# Fitting a nanobody to the helices of a histidine kinase

A helical surface poses a mixed chemical problem. Small alanines and valines leave shallow hollows, leucine and methionine offer oily patches, and charged side chains nearby are content in water. A binder has to cover the nonpolar parts without crowding them or burying a polar group that has no partner.

Here that surface belongs to a Verrucomicrobiota protein containing a signal transduction histidine kinase dimerisation/phosphoacceptor domain, and the binder is a 124-residue nanobody. All structures and changes in binding below are computed, not measured.

Target sequence: MSDAGRQRKSRTASDAGRSISHDELAQLQKKFSEIKHSINNALAVMMALSEMSQRRPDYAEKLATNVLTKAPQIVSSLQEFTQALNEKAGITPEGVADPGR

Starting nanobody: DVQLVESGGGLVQAGGSLRLSCAASGFTYDDLLDYWGRQAPGKGREWVSGIDSKGSSTAYASSVKGRFTISRDNAKNTLYLQMNNLKPEDTALYYCARIEGDDDDSWNNADHHWGQGTQVTVSS

Here is the predicted structure of the unmutated complex.
Amino acid sequence: MSDAGRQRKSRTASDAGRSISHDELAQLQKKFSEIKHSINNALAVMMALSEMSQRRPDYAEKLATNVLTKAPQIVSSLQEFTQALNEKAGITPEGVADPGR
Amino acid sequence: DVQLVESGGGLVQAGGSLRLSCAASGFTYDDLLDYWGRQAPGKGREWVSGIDSKGSSTAYASSVKGRFTISRDNAKNTLYLQMNNLKPEDTALYYCARIEGDDDDSWNNADHHWGQGTQVTVSS
């Protein structure tokens, strides 16, 4: 039998050779669906505030406040999903762009 | 349970008029933005008109300005769209939508809701 208990360290996805179970895929799909719903809700709010702001300056302030709050939350949610996906694929965090820049 | 239910759609001749209603339930009224949107067959959703919770601020898409009027009756929890001088290109599924703000007018956790829509068909 091969090197039991020995595991090659992976720095990129090229060496992982991983497969994903149906349960793992279902959990990723569910998490992605929740993130999509959250993003779509945030975008719908931003679009409606933008349409109103063309007539009302106080809606521009509401839009700006909403964007400043929701944009970091969206970035964090996408970053969390990316980390979960990379762990399943054997990709290290160094291979993922920093979404905060 | 939050709910938005549209009514008043139908078939109308070009040049005619319709009044759409949207009955809302299960919402608070303190900081709301309500709007009508529409979706023509094979096309994306188009924002049509919006109104704030007090009814004091309205906005219209350029394609409907001067022909459509948005209003609300807060005692009845109902949003309206009066559509005059209808054209075949106004044919669409019309839906109402409501954005509920959170406390303090922050809108940081505002939530977006919409109904199933009511069909408007304008024939030549």

Numbering is sequential along each chain and follows no antibody scheme. Each step makes one edit to the current lead, the best design so far.

## The CDR3 and CDR2 loops against the helices

The binder's H112, in CDR3, rests against the target's A44 and makes a backbone hydrogen bond to N41. Does H112→W give better predicted affinity than the starting design has?

No, predicted affinity is poorer, and histidine stays. The variant cannot be placed on the target with confidence, so there are no new contacts to interpret. Tryptophan may simply be too bulky here.

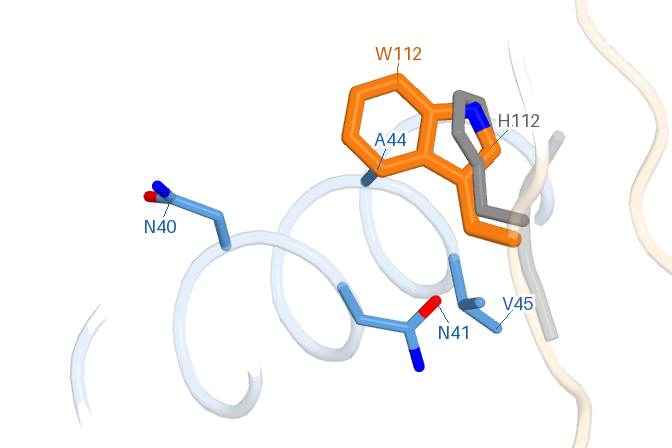
H112→W is shown with the old side chain in gray, the new one in orange, and target residues N40, N41, A44 and V45 in blue. Dashes in these pictures mark polar contacts in a single prediction; a bond that most other predictions lack is treated as absent in the text.

In CDR2, T58 only grazes the target's R55. What would you expect T58→W to do to the strength of binding, if anything?

Probably nothing: the prediction is about the same, and the edit is left out. Tryptophan merely brushes the target's M52 and R56, while the binder's A110 loses its backbone hydrogen bond to target N41. The large ring seems to bury too little surface to help.

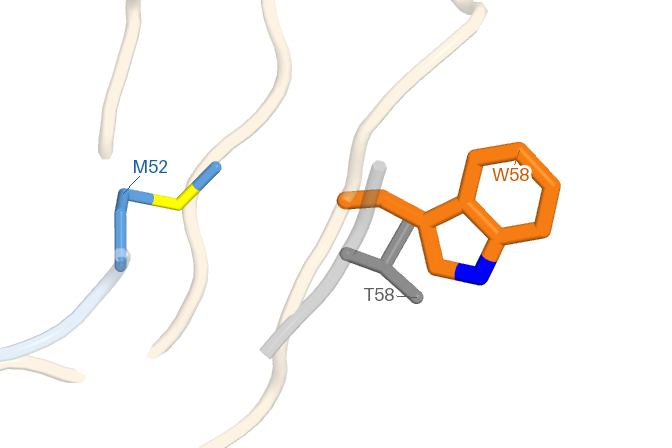
T58→W is shown beside the target's M52.

W107, in CDR3, meets the target through a backbone hydrogen bond to N66. Should W107→L go into an affinity-maturation round?

It is optional, since modelled binding seems unaffected, and the current lead keeps tryptophan. Leucine lies against the target's L49 and K62, which may make up for the hydrogen bond that is no longer seen.

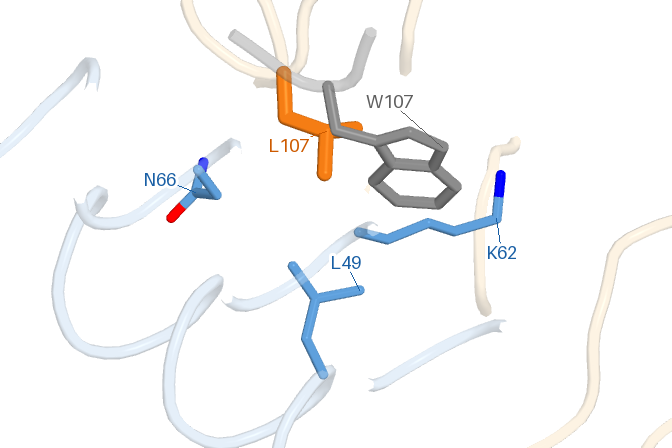
W107→L is shown with target residues L49, K62 and N66.

Next along the loop, N108 leans on the target's T69. What consequence do you predict N108→A has for target engagement?

Engagement is predicted to be stronger, and A108 joins the current lead. Alanine keeps the T69 contact, binder D105 gains a backbone hydrogen bond to target K62, and binder H112 reaches target V45. In exchange, the binder's A110 and H112 lose their backbone bonds to target N41, and its A59 eases off target M52. A smaller side chain plausibly lets the loop settle into a better overall fit.

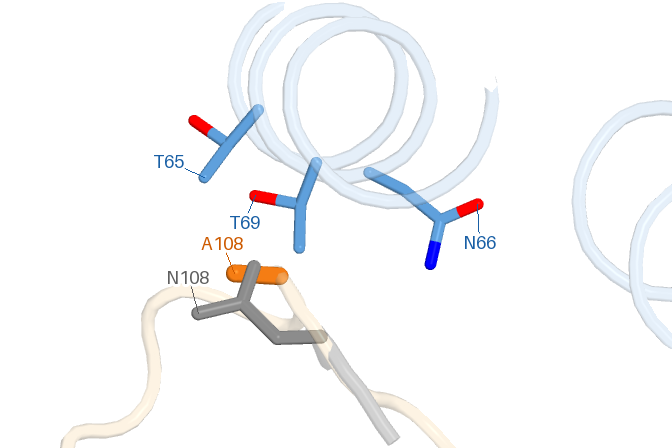
N108→A is shown with target residues T65, N66 and T69.

## CDR1 and CDR2 around the target's M52

The binder's A59, in CDR2, now makes only glancing contact with the target's E51, M52 and R55. Does A59→P improve on the computed affinity of the current lead?

Yes, computed affinity is better, and P59 is carried forward with A108. Proline sits against the target's Q54 and R55. Nearby, binder D52 gains contact with target M52 and a hydrogen bond to target Y59, although binder K54 comes close to the like charge of target R56. Proline restricts the backbone, so it may hold CDR2 in a shape that suits this helix end.

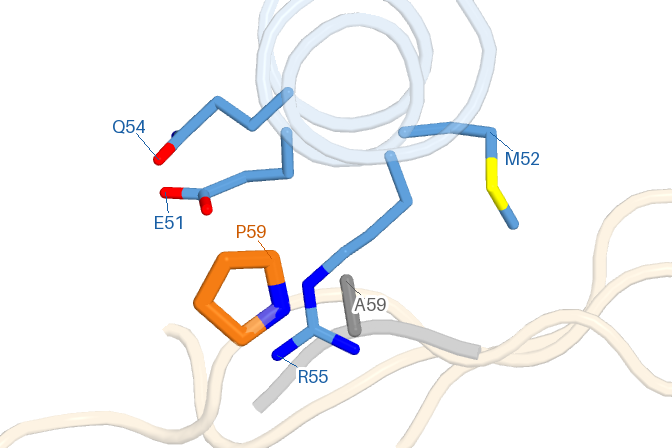
A59→P is shown with target residues E51, M52, Q54 and R55.

L33, in CDR1, nestles among the target's A48, L49 and M52. How would you expect L33→Y to affect binding?

It is predicted to weaken binding greatly, so leucine stays. The nanobody shifts its pose, and tyrosine lies across the target's M47, A48, E51 and M52. New contacts form elsewhere, but the binder's Y35 and W47 both leave target A48, and its D52 loses the hydrogen bond to target Y59. The rigid ring apparently cannot take leucine's place without disturbing its neighbours.

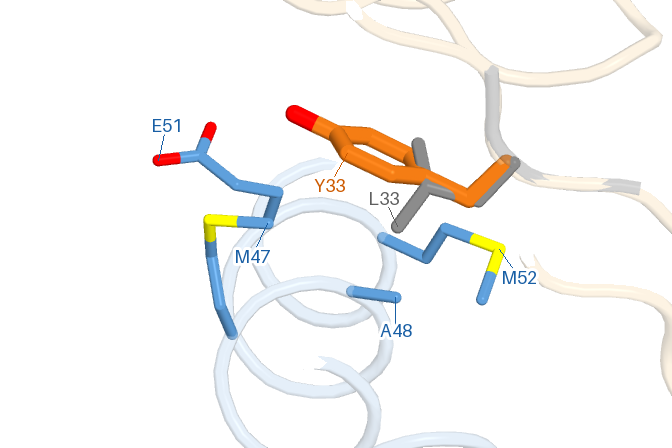
L33→Y is shown with target residues M47, A48, E51 and M52, with the old binder laid onto the new pose.

Back in CDR2, S57 makes a backbone hydrogen bond to the target's R55. Does S57→D belong in a maturation round?

It could go either way: predicted binding is about level, and serine is retained. Aspartate forms a salt bridge with target R55 and touches R56, but the binder's L33, W47 and D52 lose contact with target L49, A48 and M52, respectively. Those losses may cancel whatever the charge pair earns.

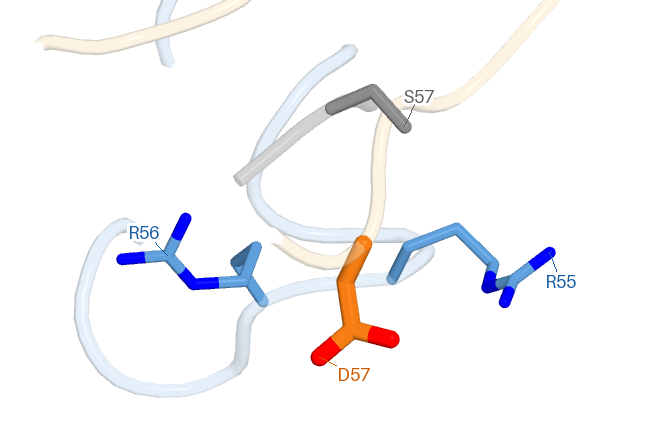
S57→D is shown with target residues R55 and R56, with the old binder laid onto the new pose.

Consider the binder's L33 again, still against target A48, L49 and M52. What do you predict for engagement with L33→F, which brings tyrosine's ring without the hydroxyl?

Modelled engagement is far weaker, and the edit is dropped. Phenylalanine touches the target's A48, M52 and Y59 but not L49, and binder D52 again loses its hydrogen bond to target Y59. Since both aromatic residues fare badly, the likely trouble is the ring's size and shape more than the hydroxyl.

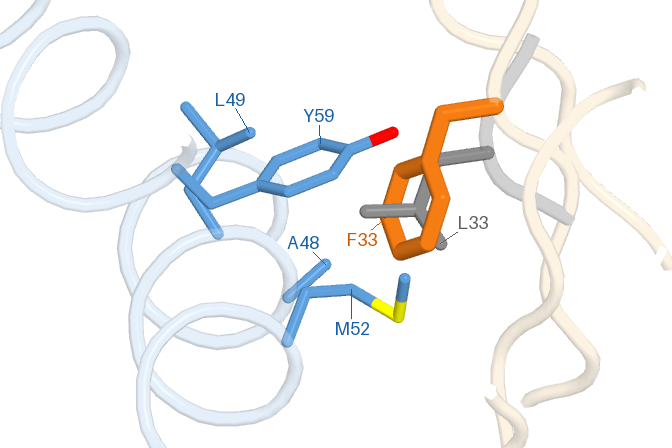
L33→F is shown with target residues A48, L49, M52 and Y59.

In the current lead, T58 of CDR2 lies against the target's E51 and M52. Does T58→D raise the predicted affinity?

No, predicted affinity is about equal, and threonine remains. Aspartate forms a salt bridge with target R55, while binder S56 loses its hold on target M52 and its hydrogen bond to R56, and binder L33 leaves target L49. As at position 57, pairing with this arginine seems to rearrange contacts without net gain.

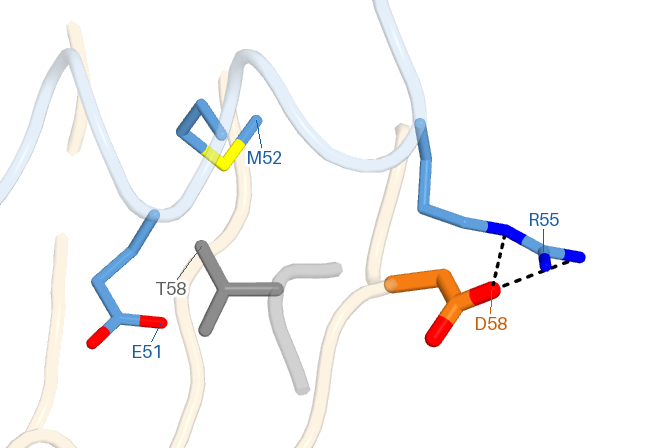
T58→D is shown with target residues E51, M52 and R55.

## CDR3 between the target's N41 and T69

The binder's S106 makes a backbone hydrogen bond to the target's T65. What, if anything, should S106→T do to binding strength?

Probably nothing, according to the prediction, so serine stays. Threonine makes the same bond, and its extra methyl group appears neither to add contact nor to get in the way.

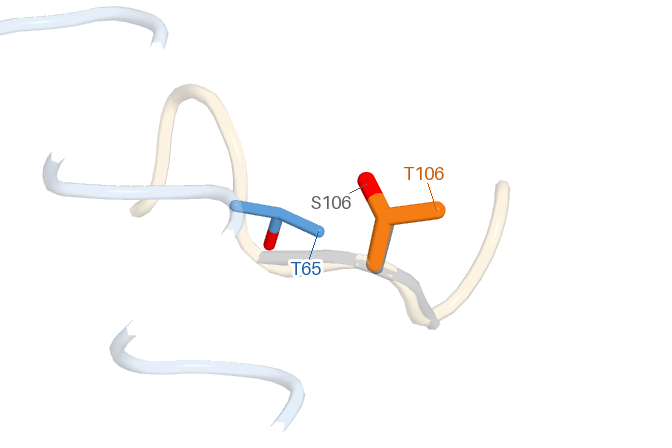
S106→T is shown beside the target's T65.

Further along CDR3, A110 lightly brushes the target's V45 and N66. Would you take A110→Q into affinity maturation?

No, it is predicted to undermine binding severely, and alanine is kept. Glutamine does rest on target V45 and hydrogen-bond to N66. Elsewhere, however, the binder's L33 and S56 lose contact with target L49 and M52, respectively, and its K65 approaches the like charge of target R55. The longer side chain may nudge the nanobody out of place, but T58→D tolerates similar losses, so the contacts do not fully explain so large a drop.

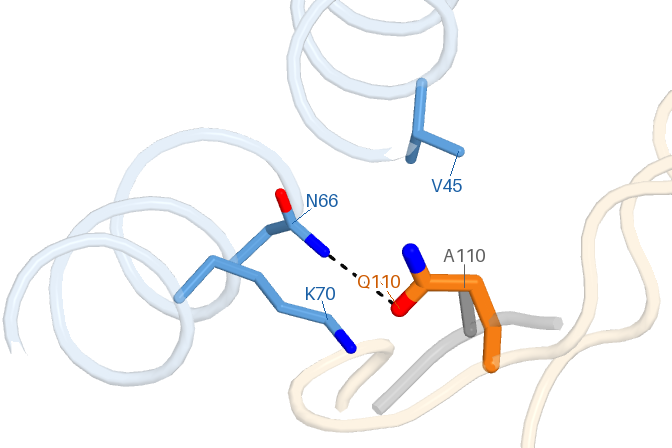
A110→Q is shown with target residues V45, N66 and K70.

The binder's H112 now lies over the target's A44 and V45. What follows for target engagement from H112→I?

Engagement is computed to be stronger, and I112 enters the current lead alongside P59 and A108. Isoleucine fits against the target's N41 and V45. A compact, branched hydrocarbon probably matches the valine better than a polar ring does.

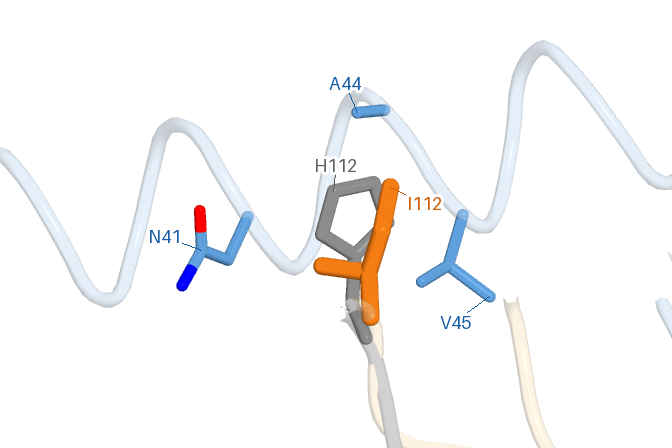
H112→I is shown with target residues N41, A44 and V45.

In the same loop, A108 touches the target's T65 and T69 and makes a backbone hydrogen bond to N66. Does A108→S give better modelled affinity than the current lead has?

No, modelled affinity is much the same, and alanine stays. Serine keeps the T65 contact and the N66 bond, though not the T69 contact. Taken with the asparagine result, this suggests that smallness matters more here than polarity.

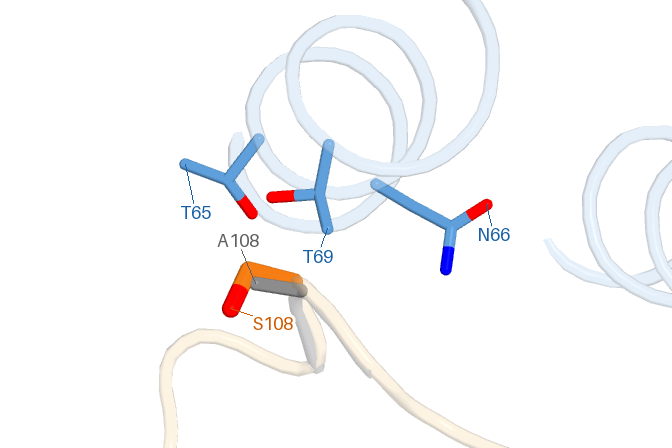
A108→S is shown with target residues T65, N66 and T69.

## The edges of the site, at the target's R56 and N41

With I112 in place, the binder's S57 still makes its backbone hydrogen bond to target R55. What would you expect of S57→D in this setting?

Again, binding is predicted to hold roughly steady, and the current lead is unchanged. The salt bridge to target R55 and the contact with R56 reappear, while binder L33 once more leaves target L49. An exposed ion pair competes with water, which may limit its value.

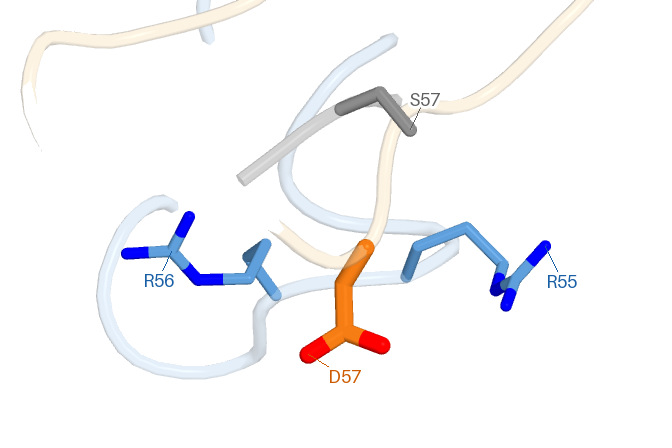
S57→D is shown near the target's R55 and R56, with the old binder laid onto the new pose.

K54, in CDR2, holds its positive charge near that of the target's R56. Should K54→Y go into the maturation round?

It is optional, as computed binding seems unaffected, and lysine is kept. Tyrosine removes the like-charge pairing and just skims R56, but binder S56 loses its hydrogen bond to that arginine, and binder D52 fits less closely against target Y59. Either the repulsion is mild or these losses offset the relief.

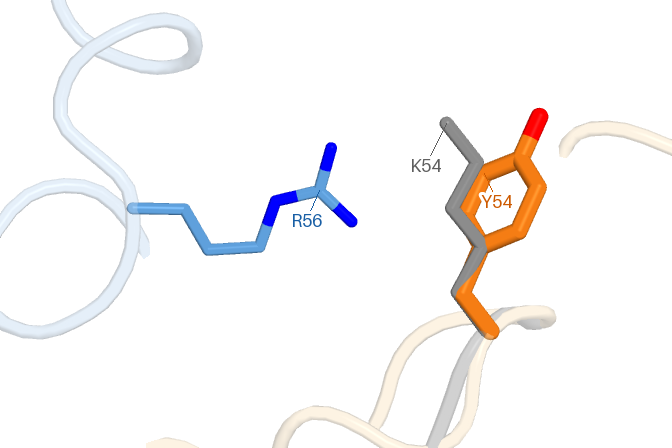
K54→Y is shown beside the target's R56.

In CDR3, I112 sits against the target's N41 and V45. What is your prediction for engagement after I112→M?

Engagement is predicted to be weaker, so isoleucine stays. Methionine touches the target's A44 and V45 and makes a backbone hydrogen bond to N41, which also gains a bond from binder D111. These contacts do not explain the decline. One possibility is that a long, flexible chain costs more to hold still than a compact, branched one.

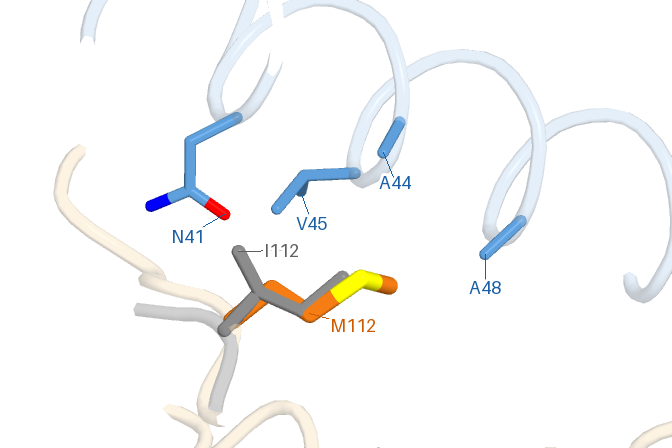
I112→M is shown with target residues N41, A44, V45 and A48.

## The interface as a whole

The best design of the series carries A59→P, N108→A and H112→I, and it is predicted to bind far better than the start.

Its sequence is: DVQLVESGGGLVQAGGSLRLSCAASGFTYDDLLDYWGRQAPGKGREWVSGIDSKGSSTPYASSVKGRFTISRDNAKNTLYLQMNNLKPEDTALYYCARIEGDDDDSWANADIHWGQGTQVTVSS

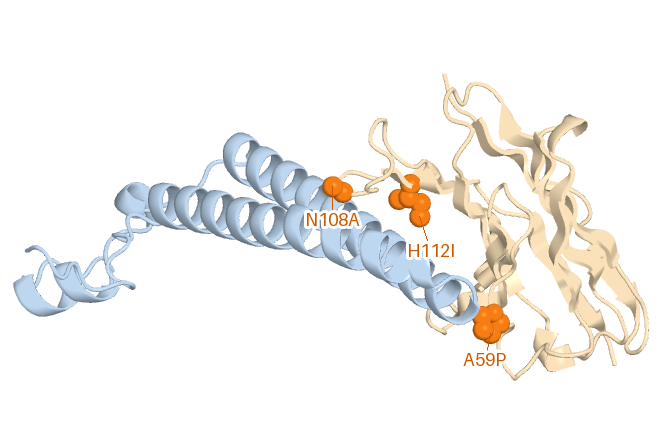
The whole final complex is shown with the target in pale blue, the binder in pale orange, and the side chains that differ from the start as orange spheres.

So what does this target want? In the confidently modelled interface, its nonpolar patch of A48, L49 and M52 is covered by the binder's L33, with help from Y35, W47 and W107. The predictions strongly favor leucine over an aromatic ring at position 33. Around the target's N41, A44 and V45, where binder I99 and W114 also sit, they favor compact, branched isoleucine at 112 and disfavor tryptophan or methionine.

Binder residues 105 to 108 follow the target's K62, T65 and N66 through backbone hydrogen bonds. Here the predictions favor a small residue at 108, either alanine or serine, and tolerate threonine at 106 or leucine at 107. At nearby position 110, they strongly prefer alanine to the longer glutamine.

In CDR2, the predictions favor proline at 59, with binder D52 and S56 making polar contacts to target R56. Adding a salt bridge to target R55 or removing the like charge beside R56 brings no predicted gain. Overall, they favor close-fitting, modestly sized side chains, with added bulk at binder positions 33 and 110 the main thing to avoid.